# Changing a minibinder against a response regulator

The target is a response regulator transcription factor from Actinomycetes, possibly a single domain of it.

Target sequence: MSSGDGSIRVLVADDHPVVRGGLIALLETLDGVRVVGQVGTGREAVGAALAQQPDVVVMDLRMPDLDGVAATRQIRARAPGVAVLVLTMFEEDSWYRRRWRRVLAGTC

Starting binder sequence: SIRDVIRNPGAIAIMLALASLNDRAEFHLFEGDGEIRIRVRRVSEDRFRVEMVDDSGERVTFFVDRSDLQ

Co-folded model of the target and the binder:
């Protein structure tokens, strides 16, 4: 019934604690945005997305055990109401673009 | 959809905040069964150019001032 304060609920997934902390601090300066969780691995990102049902996961690609592309695929399949925002800041990110073609090909 | 993202000021604020770290960023947004590719570039201290392309090829380009989101 009640949706709390109406903010966008964000889960942050990044394996570097300093970077993750900086992202959270930055996001929490924004009106209408609330960080509801943080995780350091892709497997944790999938589990948290299922458990917390955030509005969006801010996803880093490079994480241990289950990378961000694989985690994104699982979230889309298992928690379709959760948006995934994948951040790329790398020049010459051809590996990244090739990986996303496989994610797209894996959906009907 | 592109329109749903544009109408959500929190989503825009997130993308601008993240893009400001390096003056530009590229995002892939997966929402429902769709994908939107988003490119954000700072064009001045407060102003960003945003380009969005969805999986149908629809393209939208617009400018956003960071101060208008806060």
């Amino acid at each position: 019934m009640s949706s709390g304060d109406g903010s966008i609920r964000v889960l942050v997934a990044d394996d570097h604690p300093v970077v993750r902390g900086g992202l959270i601090a930055l996001l929490e300066t924004l009106d209408g945005v609330r960080v509801v969780g943080q995780v350091g691995t892709g497997r944790e990102a999938v589990g948290a997305a299922l458990a917390q049902q955030p509005d969006v996961v801010v996803m880093d690609l490079r994480m241990p055990d289950l990378d961000g592309v694989a985690a994104t695929r699982q979230i889309r399949a298992r928690a379709p109401g959760v948006a995934v925002l994948v951040l790329t800041m790398f020049e010459e990110d051809s590996w990244y673009r090739r990986r996303w073609r496989r994610v797209l090909a894996g959906t009907c | 959809s592109i329109r749903d993202v544009i109408r959500n000021p929190g989503a825009i604020a997130i993308m601008l905040a993240l893009a400001s770290l390096n003056d530009r960023a590229e995002f892939h947004l997966f929402e429902g069964d769709g994908e939107i590719r988003i490119r954000v570039r700072r064009v001045s201290e407060d102003r960003f150019r945003v380009e969005m392309v969805d999986d149908s090829g629809e393209r939208v380009t617009f400018f956003v001032d960071r101060s208008d989101l806060q």

All structures and binding outcomes here are predicted by computation, and none is measured.

## Step 1

How does R3E/H28F compare with the starting design?

Prediction: It ranks higher and becomes the current lead, carrying both changes forward. On the binder's first strand, Phe28 keeps histidine's backbone hydrogen bond to target Val86 and adds packing against target Thr88 and Arg97. Binder Phe30 gains target Leu104, while binder Ala13 eases away from target Leu30. Position 3, in the first helix, makes no lasting contact as either residue. The added packing may help, but neither change is tested alone.

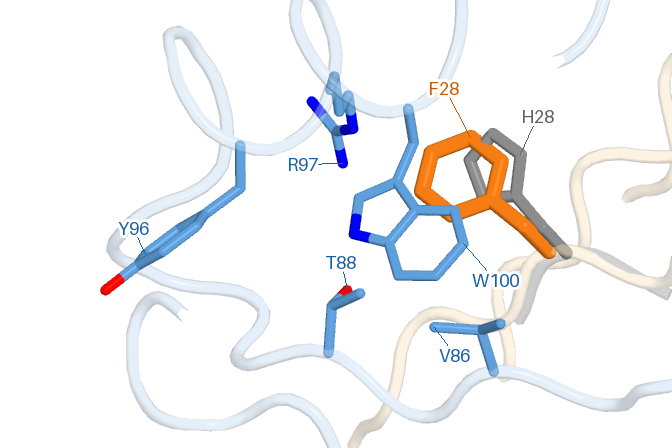
H28F, with the old side chain gray, the new one orange, and target residues including Val86, Thr88 and Arg97 blue. Throughout, dashed lines are the polar contacts of just the one model drawn; the description keeps to bonds found in a majority of the models.

## Step 2

What does F27V/R39N do to the current lead?

Prediction: The variant ranks far lower and is dropped. Binder Phe27 spans target Leu85 and Leu87, whereas the smaller valine reaches only Leu85. On the binder's second strand, Arg39 forms a salt bridge with target Asp93, which the short, neutral asparagine cannot replace. Lost hydrophobic cover, lost charge pairing or both could be responsible.

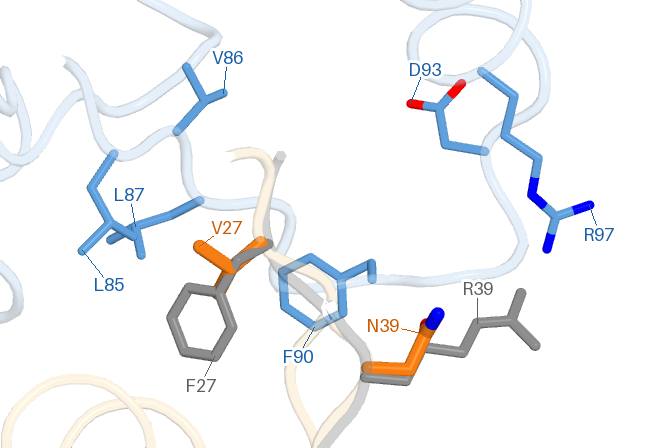
F27V/R39N with target Leu85, Leu87, Asp93 and Arg97.

## Step 3

Where does A13L/E35D rank?

Prediction: Lower than the current lead, which stays. In the binder's second helix, Leu13 rests against target Leu30, which alanine only grazes. On its second strand, however, shortening Glu35 to aspartate gives up packing on target Leu104 for a faint touch of Ala105. Reach may matter at position 35, though the leucine could also carry a cost.

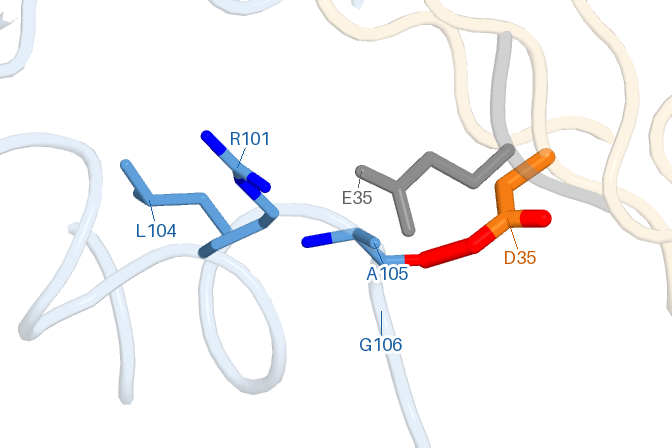
E35D with target Arg101, Leu104 and Ala105.

## Step 4

How does the binder fare with E26G/L29V?

Prediction: It ranks far lower, and neither change is kept. In the current lead, Glu26 hydrogen-bonds to target Thr88 and forms a salt bridge with target Arg97, while binder Leu29 lies against target Leu85. The variant cannot be placed reliably, so its contacts are unknown. Flexible glycine and shorter valine might together loosen the first strand.

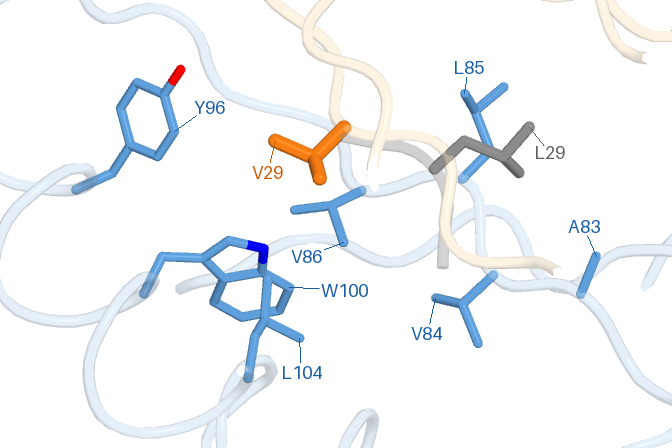
L29V with target Ala83, Val84, Leu85 and Val86.

## Step 5

What follows from I14L/F30M?

Prediction: This pair ranks far lower, leaving the current lead in place. Binder Phe30 sits among target Thr72, Arg76, Val84, Val86, Trp100 and Leu104. Methionine keeps the backbone bond to Val84 but stops packing against it and Trp100, suggesting that a flat ring fills this pocket better. In the second helix, binder Leu14 trades target Val33 for Val58 and Leu85. Binder Asp33 also loses its hydrogen bond to target Arg76. Either change could account for the fall.

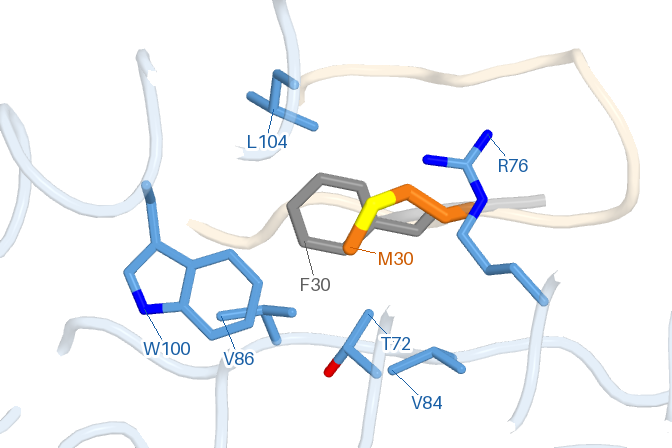
F30M with target Thr72, Arg76, Val84 and Trp100.

## Step 6

How does E26N/G32F compare?

Prediction: It ranks far lower and is set aside. No dependable binding arrangement emerges, so only the old contacts offer clues. Asparagine removes the charge that pairs binder Glu26 with target Arg97. Binder Gly32 lies in a loop whose backbone hydrogen-bonds to target Arg76, and phenylalanine may resist a bend that glycine adopts easily.

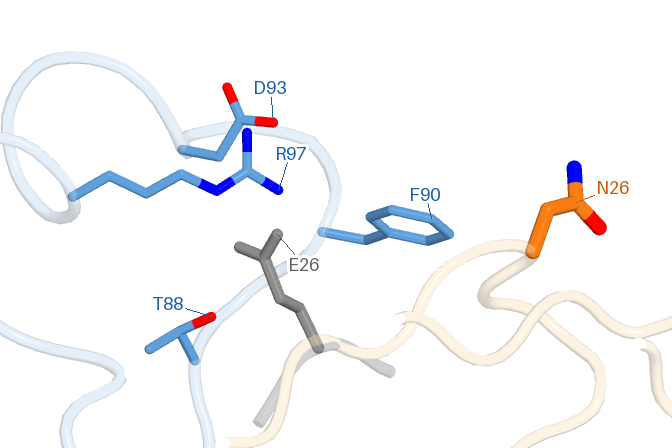
E26N, overlaid on the earlier design's pose, with target Thr88, Phe90, Asp93 and Arg97.

## Step 7

What is the effect of I14V/R39N?

Prediction: The design ranks far lower, so the current lead stands. Binder Val14 still meets target Leu27 and Val33, though with less bulk than isoleucine. Binder Asn39 again loses the salt bridge to target Asp93. Since R39N also appears in step 2, suspicion falls on losing the arginine, but each time a hydrophobic side chain shrinks too.

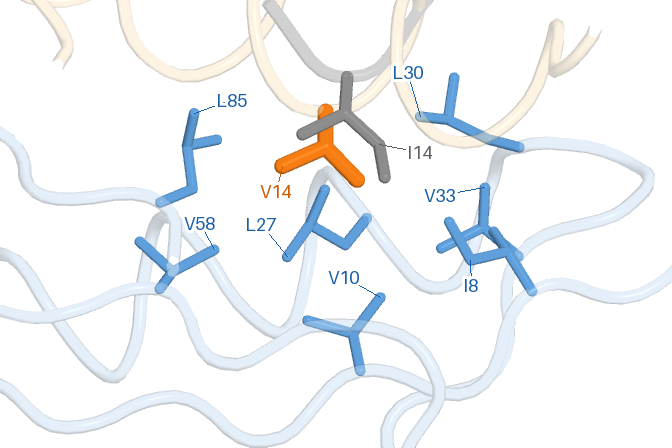
I14V with target Ile8, Leu27, Leu30 and Val33.

## Step 8

Where does A13L/E26K place the binder?

Prediction: It ranks lower and is not carried forward. Binder Lys26 preserves backbone pairing with target Thr88 but loses the additional hydrogen bond there, along with glutamate's packing and salt bridge at target Arg97. Binder Leu13 again reaches target Leu30. As in step 3, that extra contact brings no net gain, and the cost cannot be assigned to one change.

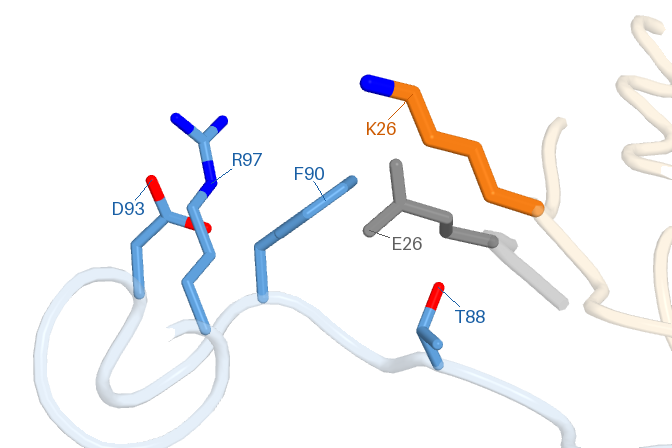
E26K with target Thr88, Phe90, Asp93 and Arg97.

## Step 9

What happens with F27W/L29I?

Prediction: The result ranks far lower and is discarded. The binder shifts, and both positions leave target Leu85. Binder Trp27 now pairs its backbone with target Thr88, taking over from binder Glu26, while binder Ile29 pairs with target Val86 and touches Tyr96 and Trp100 nearby. The larger ring, the different branching or both may fit poorly in the original strand alignment.

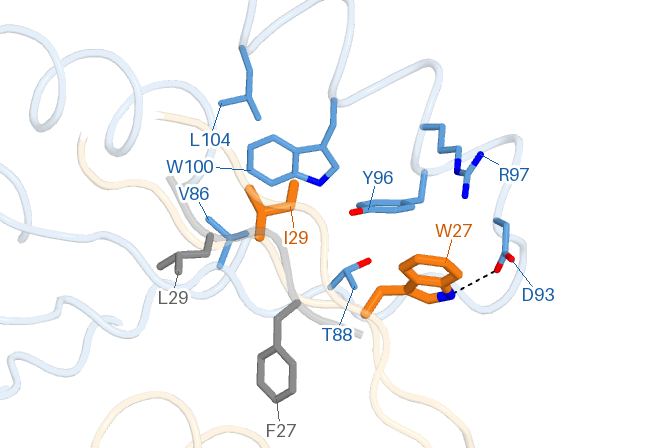
F27W/L29I with target Val86, Thr88, Tyr96 and Trp100.

## Step 10

How does the binder fare with A11L/I12M?

Prediction: It ranks higher, and both changes join the current lead. Both lie in the second helix, where Leu11 only brushes target Ile8 and Leu85, and Met12, like the isoleucine before it, has no persistent contact. Elsewhere, binder Ile14 gains target Ile8, and binder Glu26 gains target Phe90 while moving clear of the like-charged target Asp93. The helix may settle better, but the changed residues' own contacts do not explain the gain.

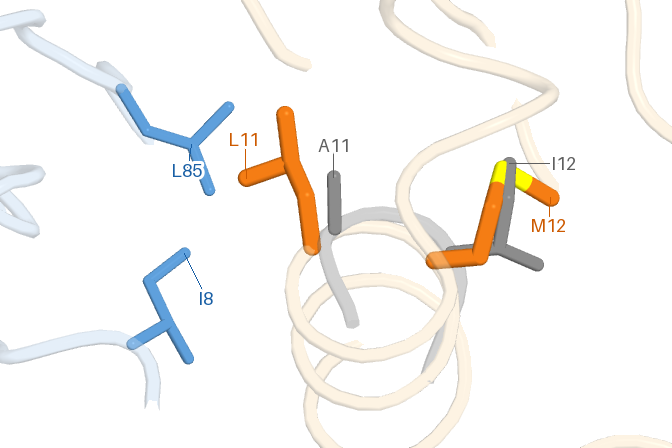
A11L/I12M with target Ile8 and Leu85.

## Step 11

What does L29M/E35K do?

Prediction: It ranks lower than the current lead and is dropped. Binder Met29 retains leucine's contact with target Leu85. Binder Lys35 hydrogen-bonds to the backbone of target Leu104 but forfeits glutamate's salt bridge to target Arg76. Binder Gly32 and Asp33 lose their bonds to that arginine too, and binder Phe30 parts from target Trp100. Reversing the charge plausibly unsettles this loop region, although methionine may contribute.

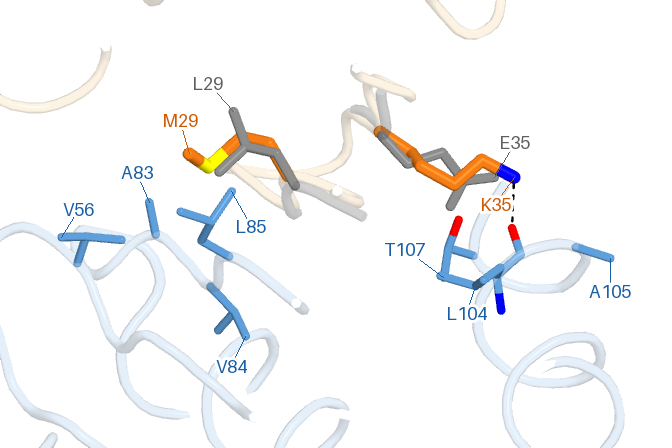
L29M/E35K with target Val56, Leu85 and Leu104.

## Step 12

Where does E35V/Q70V rank?

Prediction: About level with the current lead, which is retained. Binder Val35 loses the salt bridge to target Arg76 but still packs against target Leu104. The binder's last residue only skims target Asp31, whether glutamine or valine. The salt bridge therefore looks dispensable, and its loss alone is unlikely to explain step 11.

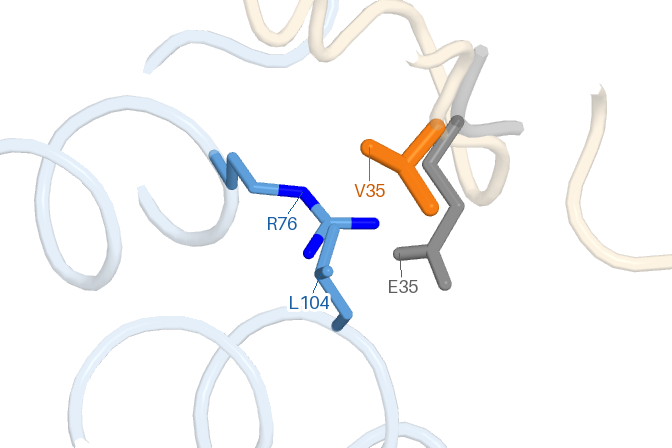
E35V with target Arg76 and Leu104.

## Step 13

What follows from F28H/E35V?

Prediction: The ranking is essentially unchanged, and neither change is adopted. Binder Val35 behaves as in step 12. Binder His28 keeps the backbone bond to target Val86 while giving up phenylalanine's packing on target Thr88 and Leu104. That packing seems optional in this setting, which cautions against crediting step 1 to H28F alone.

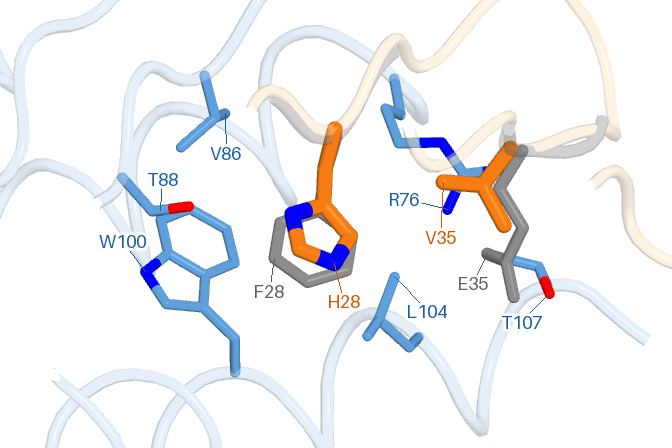
F28H/E35V with target Arg76, Val86, Thr88 and Leu104.

## Step 14

How does L18H/R24Y compare?

Prediction: The pair ranks lower, so the current lead remains. Binder His18 keeps leucine's contact with target Leu87 and adds target Leu23, but this puts a polar ring among oily side chains, which may be costly. Binder Tyr24 lies against target Phe90, as arginine does. Meanwhile binder Arg39 loses Phe90, and binder Ile14 loses target Ile8. The two changes' effects cannot be separated.

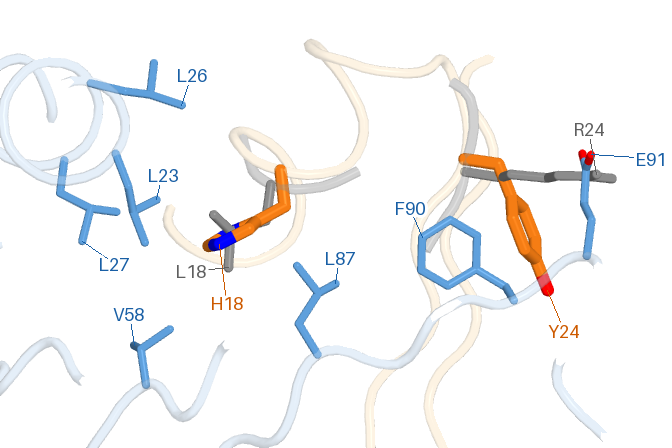
L18H/R24Y with target Leu23, Leu87 and Phe90.

## Step 15

What is the effect of A17D/E26G?

Prediction: This variant ranks lower and is not kept. Binder Ala17 nestles against target Leu26 and Leu30, whereas aspartate keeps only Leu26 and brings a charge to a hydrophobic patch. Binder Gly26 retains the hydrogen bonding to target Thr88 but loses target Phe90 and Arg97. Either could hurt. Because the strand still pairs with glycine here, L29V may have contributed in step 4, though the current lead has since changed.

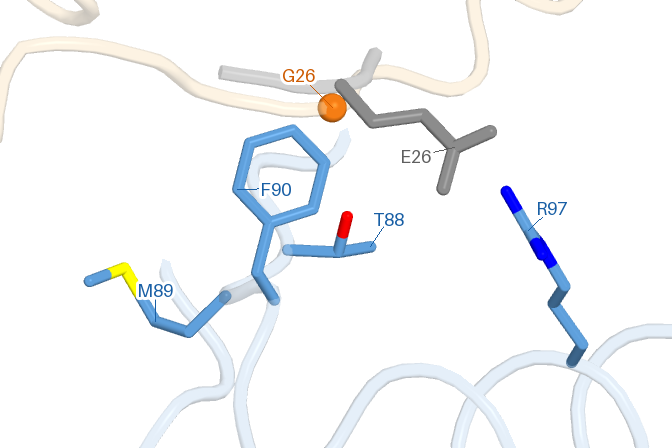
E26G with target Thr88, Phe90 and Arg97.

## Step 16

What happens with E26K/F30Y?

Prediction: It ranks about the same, and the current lead stays. Binder Lys26 keeps target Thr88 and Phe90 and forms a salt bridge with target Asp93, perhaps offsetting its closeness to positive Arg97. Binder Tyr30 holds target Thr72, Arg76, Val84 and Val86 but loses Trp100, Val103 and Leu104. Both changes appear tolerable together, though one could mask the other.

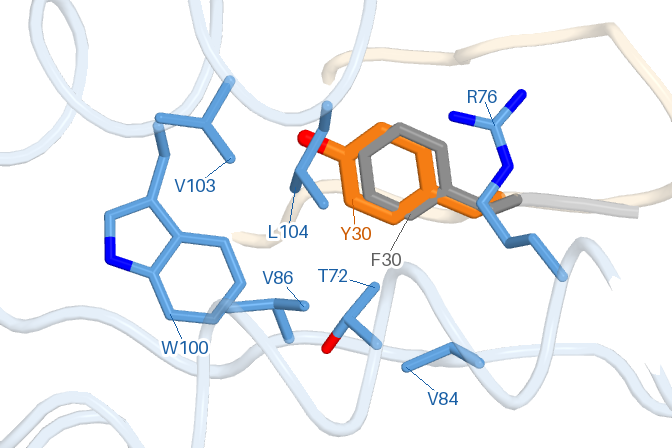
F30Y with target Thr72, Arg76, Val84, Val86 and Trp100.

## The final design and what the target favors

The best design comes from step 10 and carries R3E/A11L/I12M/H28F. It ranks far higher than the start, with a confidently predicted interface.

Final sequence: SIEDVIRNPGLMAIMLALASLNDRAEFFLFEGDGEIRIRVRRVSEDRFRVEMVDDSGERVTFFVDRSDLQ

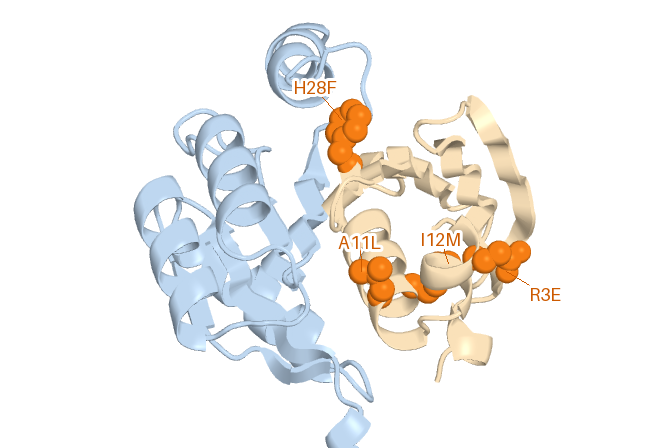
The whole final complex, with the target pale blue, the binder pale orange, and side chains that differ from the start as orange spheres.

The predictions favor a binder strand whose positions 26, 28 and 30 pair backbones with target Thr88, Val86 and Val84. Side-chain preferences are inferences, since all changes come in pairs. Binder Phe27 and Leu29 suit the surface around target Leu85, and position 30 suits an aromatic ring, either phenylalanine or tyrosine. Position 28 accepts phenylalanine or histidine. Position 26 does well with glutamate and can accept lysine when it pairs with target Asp93.

On the binder's second helix, the predictions favor nonpolar Ile14, Ala17 and Leu18 against the target's leucine-rich surface, with Leu11 and Met12 alongside. They also favor keeping binder Gly32 near target Arg76, glutamate or valine at position 35 against target Leu104, and binder Arg39, which finally rests on target Phe90.

They argue against resizing position 27, replacing binder Leu29, putting polar groups at 17 or 18, adding bulk at 13 or 32, and using glycine or asparagine at 26 or aspartate or lysine at 35.